# An antibody Fv against a Bradyrhizobium DUF768 protein

The target was a DUF768 domain-containing protein from an unclassified Bradyrhizobium.

Target sequence, possibly a single domain: MSERVIAFVEQWVTNNVHAGAPAEGEDIQAKSLAQQCRAEALAAGIPAAEIDDEFDDLTAFMSAQIQEANEREEGRS

Starting heavy (HC) and light (LC) variable domains, each numbered sequentially: VH: QVQLQQSGAELMKPGASVKISCKATGYTFNNYWMAWVKQRPGHGLEWIGEIFVASGETNYNEKFKGKATFTADTSSNTAYMQLSSLTSEDSAVYYCARESPTITGLAYWGQGTTLTVSS VL: DIQMTQTTSSLSASLGDRVTISCRASQDINILLNWYQQKPDGTVKLLIYYAKVLESGVPSRFSGSGSGTDYSLTISNLEQEDIATYFCQQTKSSPYTFGGGTKLEIK

Computed backbone of the complex, before any changes:
């Protein structure tokens, strides 16, 4: 159960969270990504509650993923 | 228990400005988005925008940019919406509503503030 | 902006009836849709999020369905306390627009 939730979210982040997000509106962007991830998980048969059990604050997680993507891109240049 | 208490009804003249307050109790004020919603008779509900209290980040409906300005005072746990250059089109009931942290939904609403703008 | 349309502005029904309220989006909102109940005194309550998930404390006679652009709220076994205006709201894209509302009355 938790293994499939983690795998889903990590794959979703890989496919949907990219470098280049401007600093303005980062809280809005992180909220939007978390919401989209929950909606797509539900469509795939994973209730939002299972994601929230595994990720205490999915929005904060998405914010960190945006930062990681930006840092990787900066390091490659 | 989460509670949003709004300021009382306002009667205003065209051209004036008004500031509506929304005092929050029963939760950690800083950690949530606060939304503002307009309701005119015959026009249903209009989403005005939202503010994330901790960062002060705002997200406005383009229709209300220049009309509405959101602020929050963390020392008093109070969110504010200022409406400027009032016209009769601004006559409505205005709600504050707190967004749920785990879903994008307005789970808790204030009681509403009636604004009447008349000449 | 995403337009939300509730074509039925007013609906009359009898106690015990099953009623369905429709909501259509101008573009795919991928189940990012909420339903709200506004009582005659102005009190607003979130009923459903993600198109079909009941908010805590909402009676099971409420249910939601739909995908893409077409969504609905169903109230089975209608009760007196269900007299209200029902609004849908999309949260796919800012501004998070509402439908025009459907007022439910008892005949």
């Amino acid at each position: 159960m938790s293994e499939r939730v983690i795998a889903f979210v990590e794959q979703w982040v890989t496919n949907n969270v990219h470098a280049g997000a401007p600093a303005e509106g980062e809280d809005i962007q992180a909220k939007s990504l978390a919401q989209q991830c929950r909606a797509e998980a539900l469509a795939a048969g994973i209730p939002a509650a299972e994601i929230d059990d595994e990720f205490d604050d999915l929005t904060a997680f998405m914010s960190a993923q945006i930062q990681e993507a930006n840092e990787r891109e900066e390091g490659r240049s | 228990q989460v509670q949003l208490q709004q300021s009382g009804a306002e009667l205003m003249k065209p051209g004036a400005s008004v500031k509506i307050s929304c005092k929050a109790t029963g939760y950690t004020f800083n950690n949530y988005w606060m939304a503002w919603v307009k309701q005119r008779p015959g026009h249903g509900l209009e989403w005005i925008g939202e503010i994330f209290v901790a960062s002060g980040e705002t997200n406005y409906n383009e229709k209300f940019k220049g009309k509405a300005t959101f602020t929050a005072d963390t020392s008093s746990n109070t969110a504010y919406m200022q409406l400027s250059s009032l016209t009769s089109e601004d006559s409505a009931v205005y709600y504050c509503a707190r967004e749920s942290p785990t879903i994008t939904g307005l789970a808790y609403w204030g009681q509403g503030t009636t604004l009447t703008v008349s000449s | 902006d995403i337009q939300m349309t509730q074509t039925t502005s007013s609906l009359s029904a009898s106690l015990g009836d099953r009623v369905t309220i429709s909501c259509r989006a101008s573009q795919d909102i991928n189940i990012l849709l909420n339903w709200y109940q506004q009582k005659p005194d102005g009190t607003v309550k979130l009923l459903i999020y993600y198109a079909k998930v009941l908010e805590s404390g909402v009676p099971s006679r409420f249910s939601g369905s739909g995908s893409g652009t077409d969504y609905s709220l169903t109230i089975s076994n209608l009760e007196q306390e269900d007299i209200a205006t029902y609004f849908c709201q999309q949260t796919k894209s800012s501004p998070y627009t509402f439908g025009g509302g459907t007022k439910l009355e008892i005949k």

All structures and binding outcomes here are computed predictions, and none has been tested experimentally.

## CDR-H3 and CDR-L2 along the target helix

Round 1 made HC T102Y + T104H in CDR-H3, and computed binding went down. Y102 lay against target R38 but lacked the backbone hydrogen bond that T102 had made to it. T104 had hydrogen bonded to target Q35; H104 did so through backbone, added a hydrogen bond to target S32 and touched target I28 and K31. HC I103 also came to rest on target Q35. These extra contacts do not explain the decline, and the starting design remained the template.

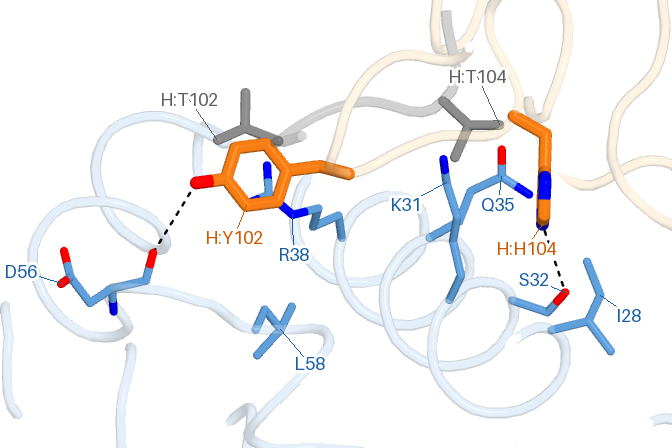
HC T102Y + T104H near target I28, K31, S32, Q35 and R38, with old side chains gray, new ones orange and target residues blue. Each close-up shows one of several predicted models, with close polar atoms joined by dashes; some don't hold up in repeat predictions, and the text doesn't count them.

In round 2, LC Y50H in CDR-L2 was predicted to impair binding severely. The tyrosine had rested on target R38 and L42, whereas the histidine variant could not be placed reliably on the target. A broad aromatic ring suits leucine and the hydrocarbon stem of arginine, and the smaller, more polar histidine probably covered them poorly.

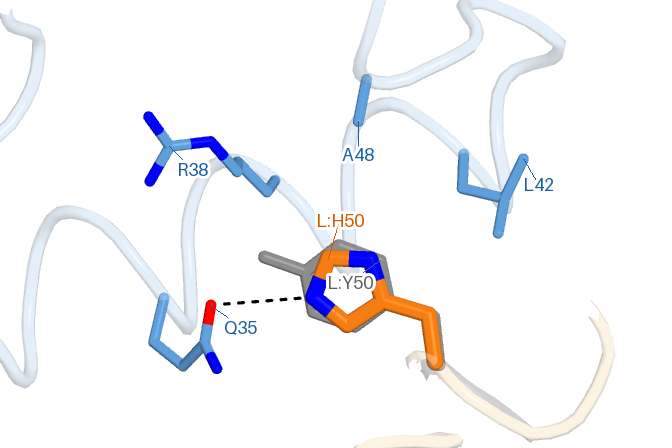
LC Y50H with target Q35, R38, L42 and A48.

Round 3 combined HC N59L + T104I with LC Y50G and was predicted to be very harmful. In the template, HC N59 in CDR-H2 touched target I28, HC T104 hydrogen bonded to target Q35, and LC Y50 covered target R38 and L42. No dependable binding mode emerged. Removing the ring may have been enough, although the other mutations could have contributed.

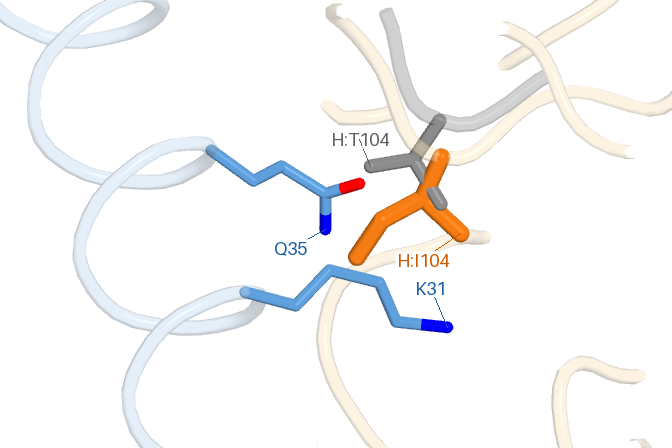
HC T104I, laid onto the template's pose, with target K31 and Q35.

With LC Y50Q alone, in round 4, computed binding fell steeply. The model again found no convincing arrangement of the complex. Glutamine is flexible and polar, so it was presumably no substitute for a flat ring over target R38 and L42. The template kept its tyrosine.

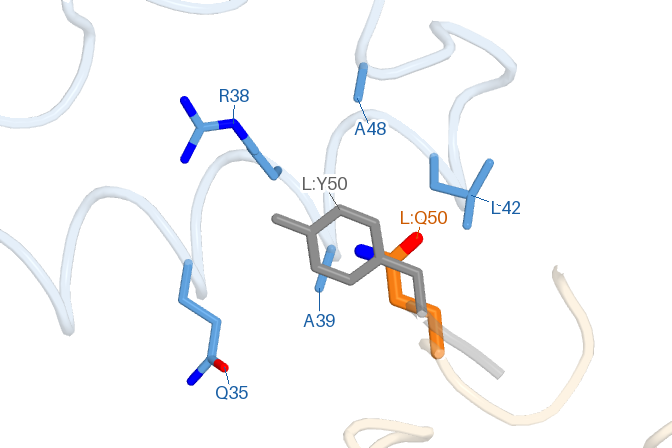
LC Y50Q with target Q35, R38, A39, L42 and A48.

Round 5 introduced HC I103G + T104G, which was predicted to stabilize the complex. HC I103 had made no lasting contact, but G103 formed a backbone hydrogen bond to target Q35, while G104 gave up the threonine's bond to that residue. HC F52 gained contact with target D27. LC K52 left target L42, and LC T91 lost its backbone hydrogen bond to target Q35.

Glycines take little room and permit unusual backbone angles, so the pair may have let CDR-H3 fit the helix more comfortably. Neither was tested alone, and both entered the template.

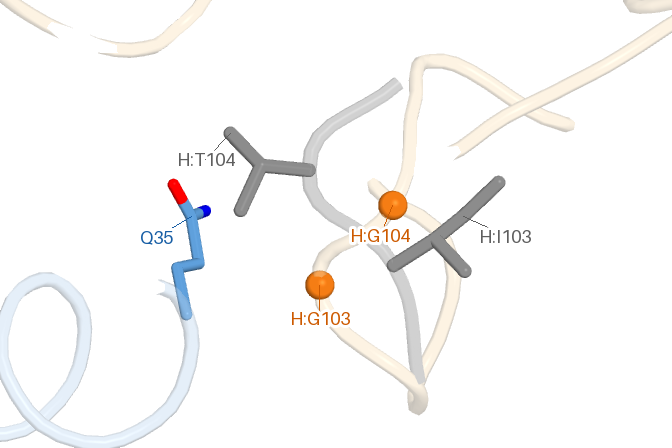
HC I103G + T104G beside target Q35.

## CDR-H2 and the light chain loops

Round 6 paired HC S55D with LC L32N, giving what was expected to be a much weaker binder. HC S55 in CDR-H2 had hydrogen bonded to target D27, and LC L32 in CDR-L1 had lain against target Q35 and A39. The variant had no trustworthy pose. Aspartate would face another negative charge and asparagine would make a greasy contact polar, so either could have been responsible.

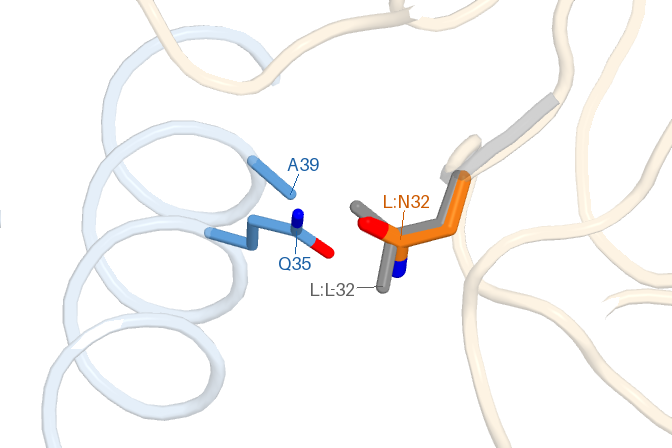
LC L32N, placed on the template's pose, with target Q35 and A39.

HC E57W + T58V with LC I31Q, in round 7, was predicted to destabilize the complex greatly. HC E57 in CDR-H2 had nestled against target G25, D27 and I28, hydrogen bonding to the backbone of the latter two. Its neighbor T58 only grazed target I28, while LC I31 in CDR-L1 covered target A39 and L42. No reliable complex was obtained. Tryptophan cannot accept hydrogen bonds as a carboxylate does, and glutamine is a poor match for a nonpolar patch, so both sites may have suffered.

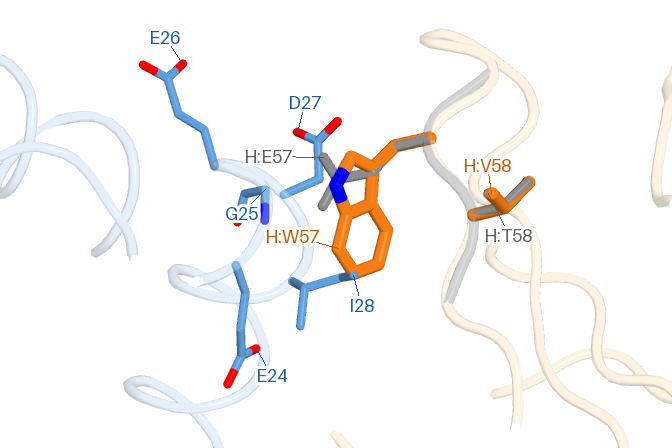
HC E57W + T58V, overlaid on the template's pose, with target E24 through I28.

Round 8 tried HC N59L with LC Y50Q + Y96Q, and computed binding dropped sharply. The template had HC N59 on target I28, LC Y50 across target R38, A39 and L42, and LC Y96 in CDR-L3 just brushing target K31. The variant's position on the target was unresolved. Because LC Y50Q had done this alone on the earlier template, little could be learned about its companions.

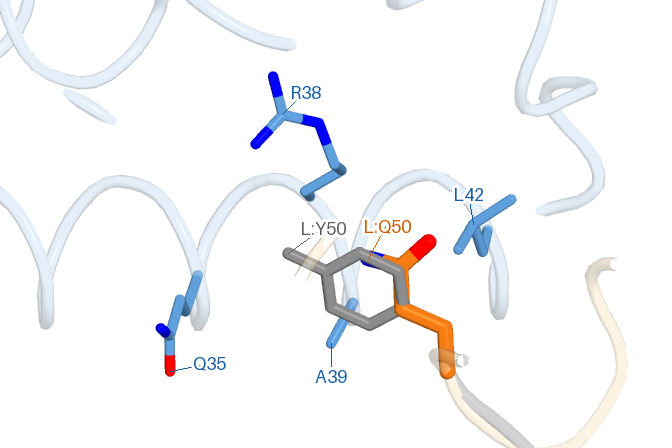
LC Y50Q, set on the template's pose, with target Q35, R38, A39 and L42.

The mutation in round 9, LC Y96W, was predicted to be harmful. Tryptophan made only the same glancing contact with target K31 as tyrosine. The contacts offer no explanation, and the larger ring was not kept.

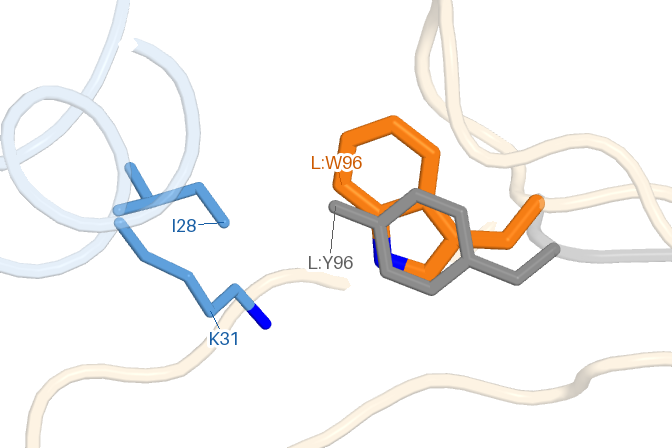
LC Y96W near target I28 and K31.

In round 10, LC V53G in CDR-L2 sent computed binding far down. Valine had fitted against target L42 and A48, whereas glycine scarcely reached L42. LC I31 also lost target L42, and HC E99 in CDR-H3 lost its salt bridge to target K31. This small hydrophobic side chain apparently helped seat the whole Fv.

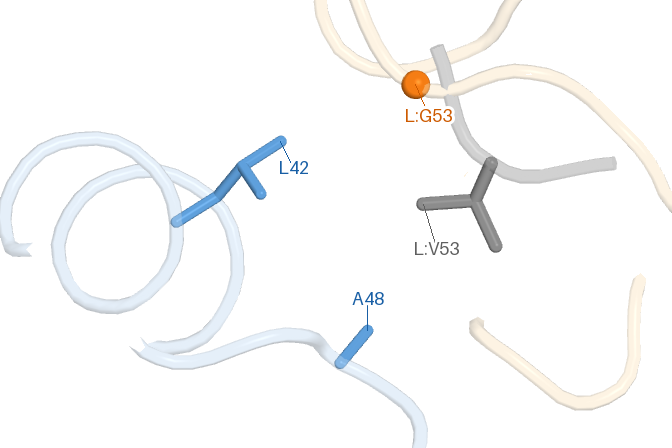
LC V53G with target L42 and A48.

Round 11 tested HC S55G, which was predicted to impair binding. The serine's hydrogen bond to target D27 disappeared, and glycine made no stable contact. Elsewhere, target L42 lost LC I31 and gained LC K52. Together with round 6, this suggested that a small, neutral hydrogen bond donor suits the position facing the target's aspartate.

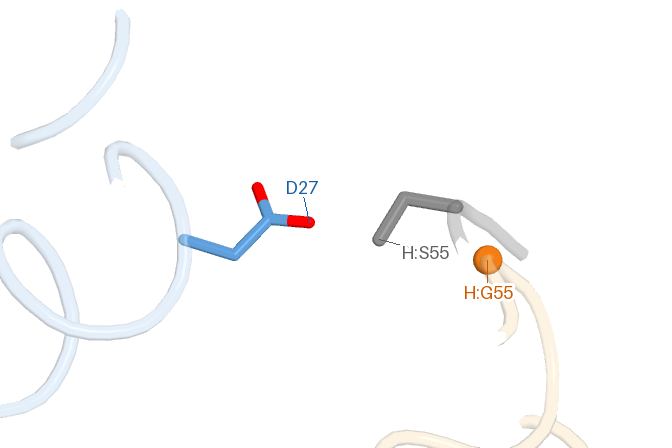
HC S55G beside target D27.

LC I31F + V53A, in round 12, was expected to make a weaker binder. LC F31 touched target A43 in place of A39 and L42, while LC A53 lost target A48 and hardly met L42. LC Y50 also left target L42 and gained Q35. A new hydrogen bond joined LC N30 to target E40, but HC E57 lost its bond to the target I28 backbone, and the salt bridge from HC E99 to target K31 broke. As in round 10, uncovering target L42 seemed to unsettle distant contacts, and the template stayed unchanged.

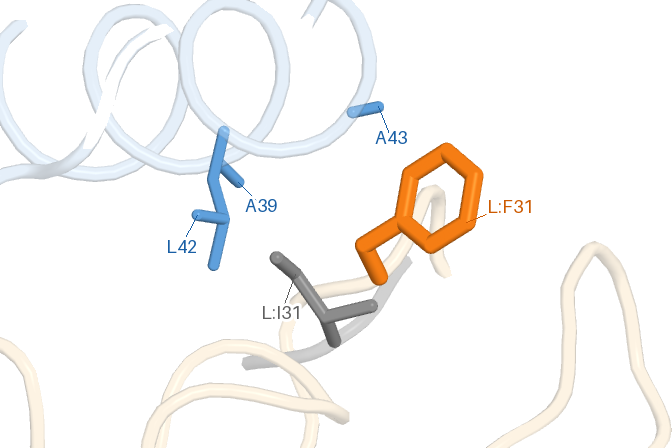
LC I31F with target A39, L42 and A43.

## The loops around target D27, K31 and Q35

Round 13 brought together HC E99Q + G103D and LC L32H, a set predicted to be highly harmful. HC E99 had formed the salt bridge with target K31, HC G103 had hydrogen bonded to target Q35 through backbone, and LC L32 had rested on target Q35 and A39. No credible pose remained. Losing a charge pair and crowding target Q35 were both plausible causes.

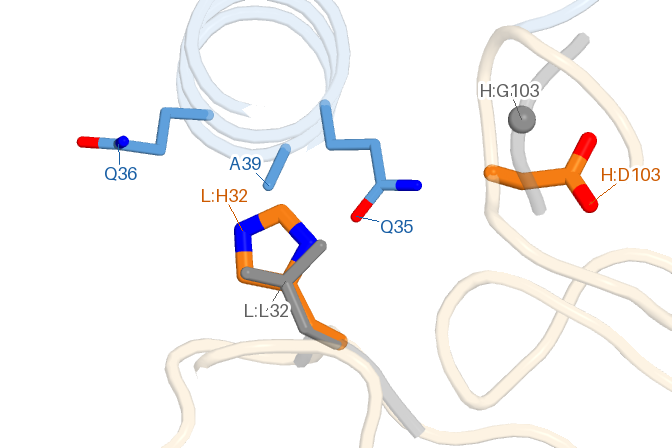
HC G103D and LC L32H, superposed on the template's pose, with target Q35, Q36 and A39.

Computed binding went down in round 14 with HC W33F + P101D. In CDR-H1, F33 touched target D27, I28 and K31 just as tryptophan had. Neither proline nor aspartate at HC 101 in CDR-H3 held a contact, and LC K52 gained one with target L42. The cause was unclear, though the smaller ring may have buried less surface, or the new charge may have suited this acidic target poorly.

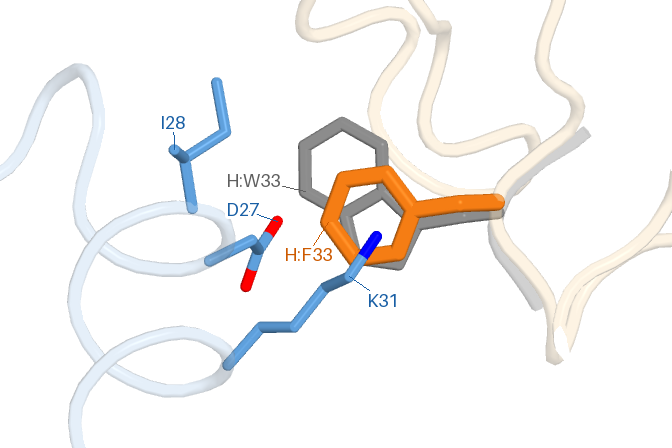
HC W33F with target D27, I28 and K31.

Round 15 made HC E57D and was predicted to destabilize the complex. Glutamate had lain against target G25, D27 and I28 and hydrogen bonded to the backbone there, despite sitting near the negative charge of D27. Aspartate kept only that unfavorable proximity. Being one methylene shorter, it probably could not reach the backbone, so conserving charge was not enough.

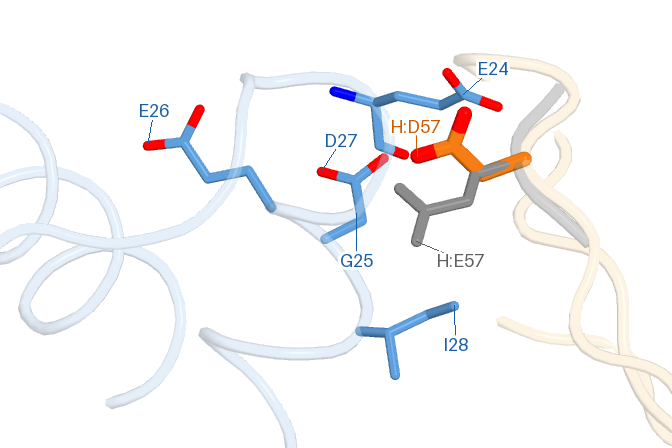
HC E57D with target E24 through I28.

## CDR-H3 and its neighbors near target R38 and D52

In round 16, HC P101I was predicted to improve binding. Proline had made no persistent contact, but isoleucine leaned on target D57, and HC T102 now packed against target R38 as well as hydrogen bonding to it. The added surface, or release from proline's rigid ring, may have brought the loop closer. This mutation joined the template.

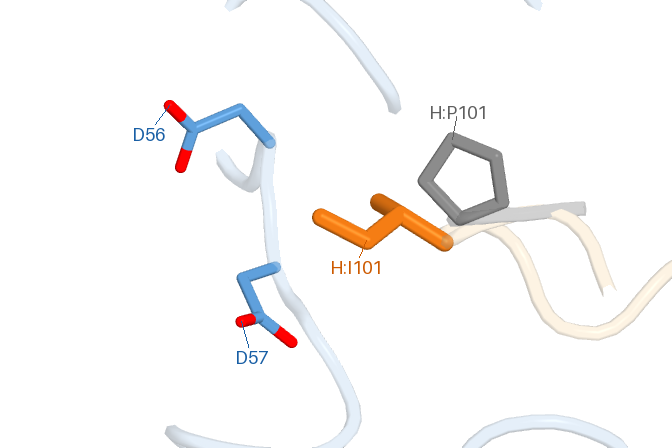
HC P101I near target D56 and D57.

Round 17 applied HC F52Y + T102R with LC Y49G, and computed binding went up. HC Y52 in CDR-H2 stayed against target D27. HC R102 gave up the backbone hydrogen bond to target R38 but still lay along it, despite their like charges, and formed a salt bridge with target D52. The framework residue LC Y49 had skimmed that same aspartate, while glycine made no contact. LC T91 gained a hydrogen bond to target Q35 as HC G103 lost its own.

The salt bridge was an attractive explanation, and removing LC Y49 may have cleared room for it, but no mutation was isolated. All three were carried forward.

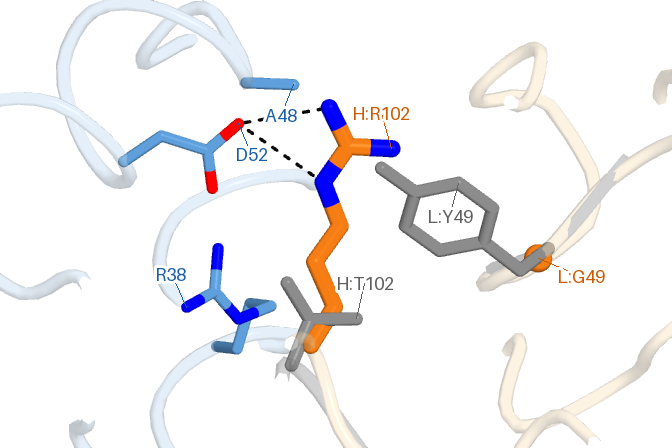
HC T102R and LC Y49G with target R38, A48 and D52.

HC G103N with LC Y96H, in round 18, was predicted to impair binding greatly. Like the template's glycine, HC N103 only brushed target Q35, and LC H96 lost the tyrosine's faint contact with target K31. The Fv shifted, losing the packing of HC E99 on target K31, HC R102 on target R38 and LC Y50 on target Q35. Both positions may have shaped the loops more than they gripped the target, and neither mutation was retained.

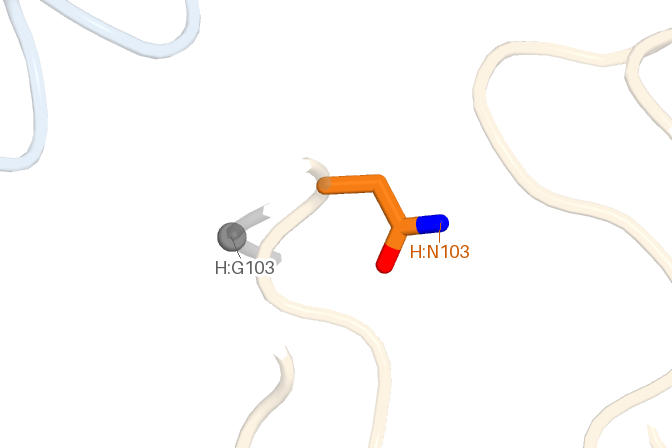
HC G103N, with the template laid onto the variant's pose and no target residue close enough to draw.

## The interface as a whole

The best design came from round 17 and carried HC F52Y + P101I + T102R + I103G + T104G with LC Y49G. It was expected to be a much stronger binder than the starting Fv, and its interface was modelled with confidence.

Final sequences: VH: QVQLQQSGAELMKPGASVKISCKATGYTFNNYWMAWVKQRPGHGLEWIGEIYVASGETNYNEKFKGKATFTADTSSNTAYMQLSSLTSEDSAVYYCARESIRGGGLAYWGQGTTLTVSS VL: DIQMTQTTSSLSASLGDRVTISCRASQDINILLNWYQQKPDGTVKLLIGYAKVLESGVPSRFSGSGSGTDYSLTISNLEQEDIATYFCQQTKSSPYTFGGGTKLEIK

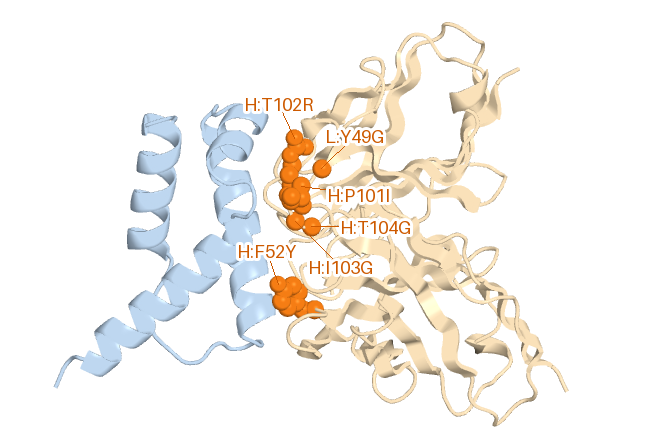
The whole final complex, with the target pale blue, the binder pale orange and side chains that differ from the start as orange spheres.

The predictions favor hydrophobic cover over target A39, L42 and A48 and the stem of R38. Single mutations supported a broad aromatic ring at LC Y50 and a branched side chain at LC V53, and the modelled contacts suggest keeping LC I31 and L32 aliphatic. Smaller or more polar residues across this patch are best avoided.

Around target G25 to K31, they favor precisely placed polar groups: a hydroxyl at HC S55 for target D27, and the full length of HC E57 for the target backbone. HC E50 and E99 supplied negative charge for target K31, with the large ring of HC W33 alongside. Shortening HC 57, removing the HC 55 hydroxyl and replacing LC Y96 were all disfavored.

In CDR-H3, the predictions favor isoleucine at HC 101 and, on evidence from combined mutations only, glycines at HC 103 and 104 beside target Q35. With the same caution, they favor avoiding bulk at those two positions and using a long, positive side chain at HC 102 to reach target D52.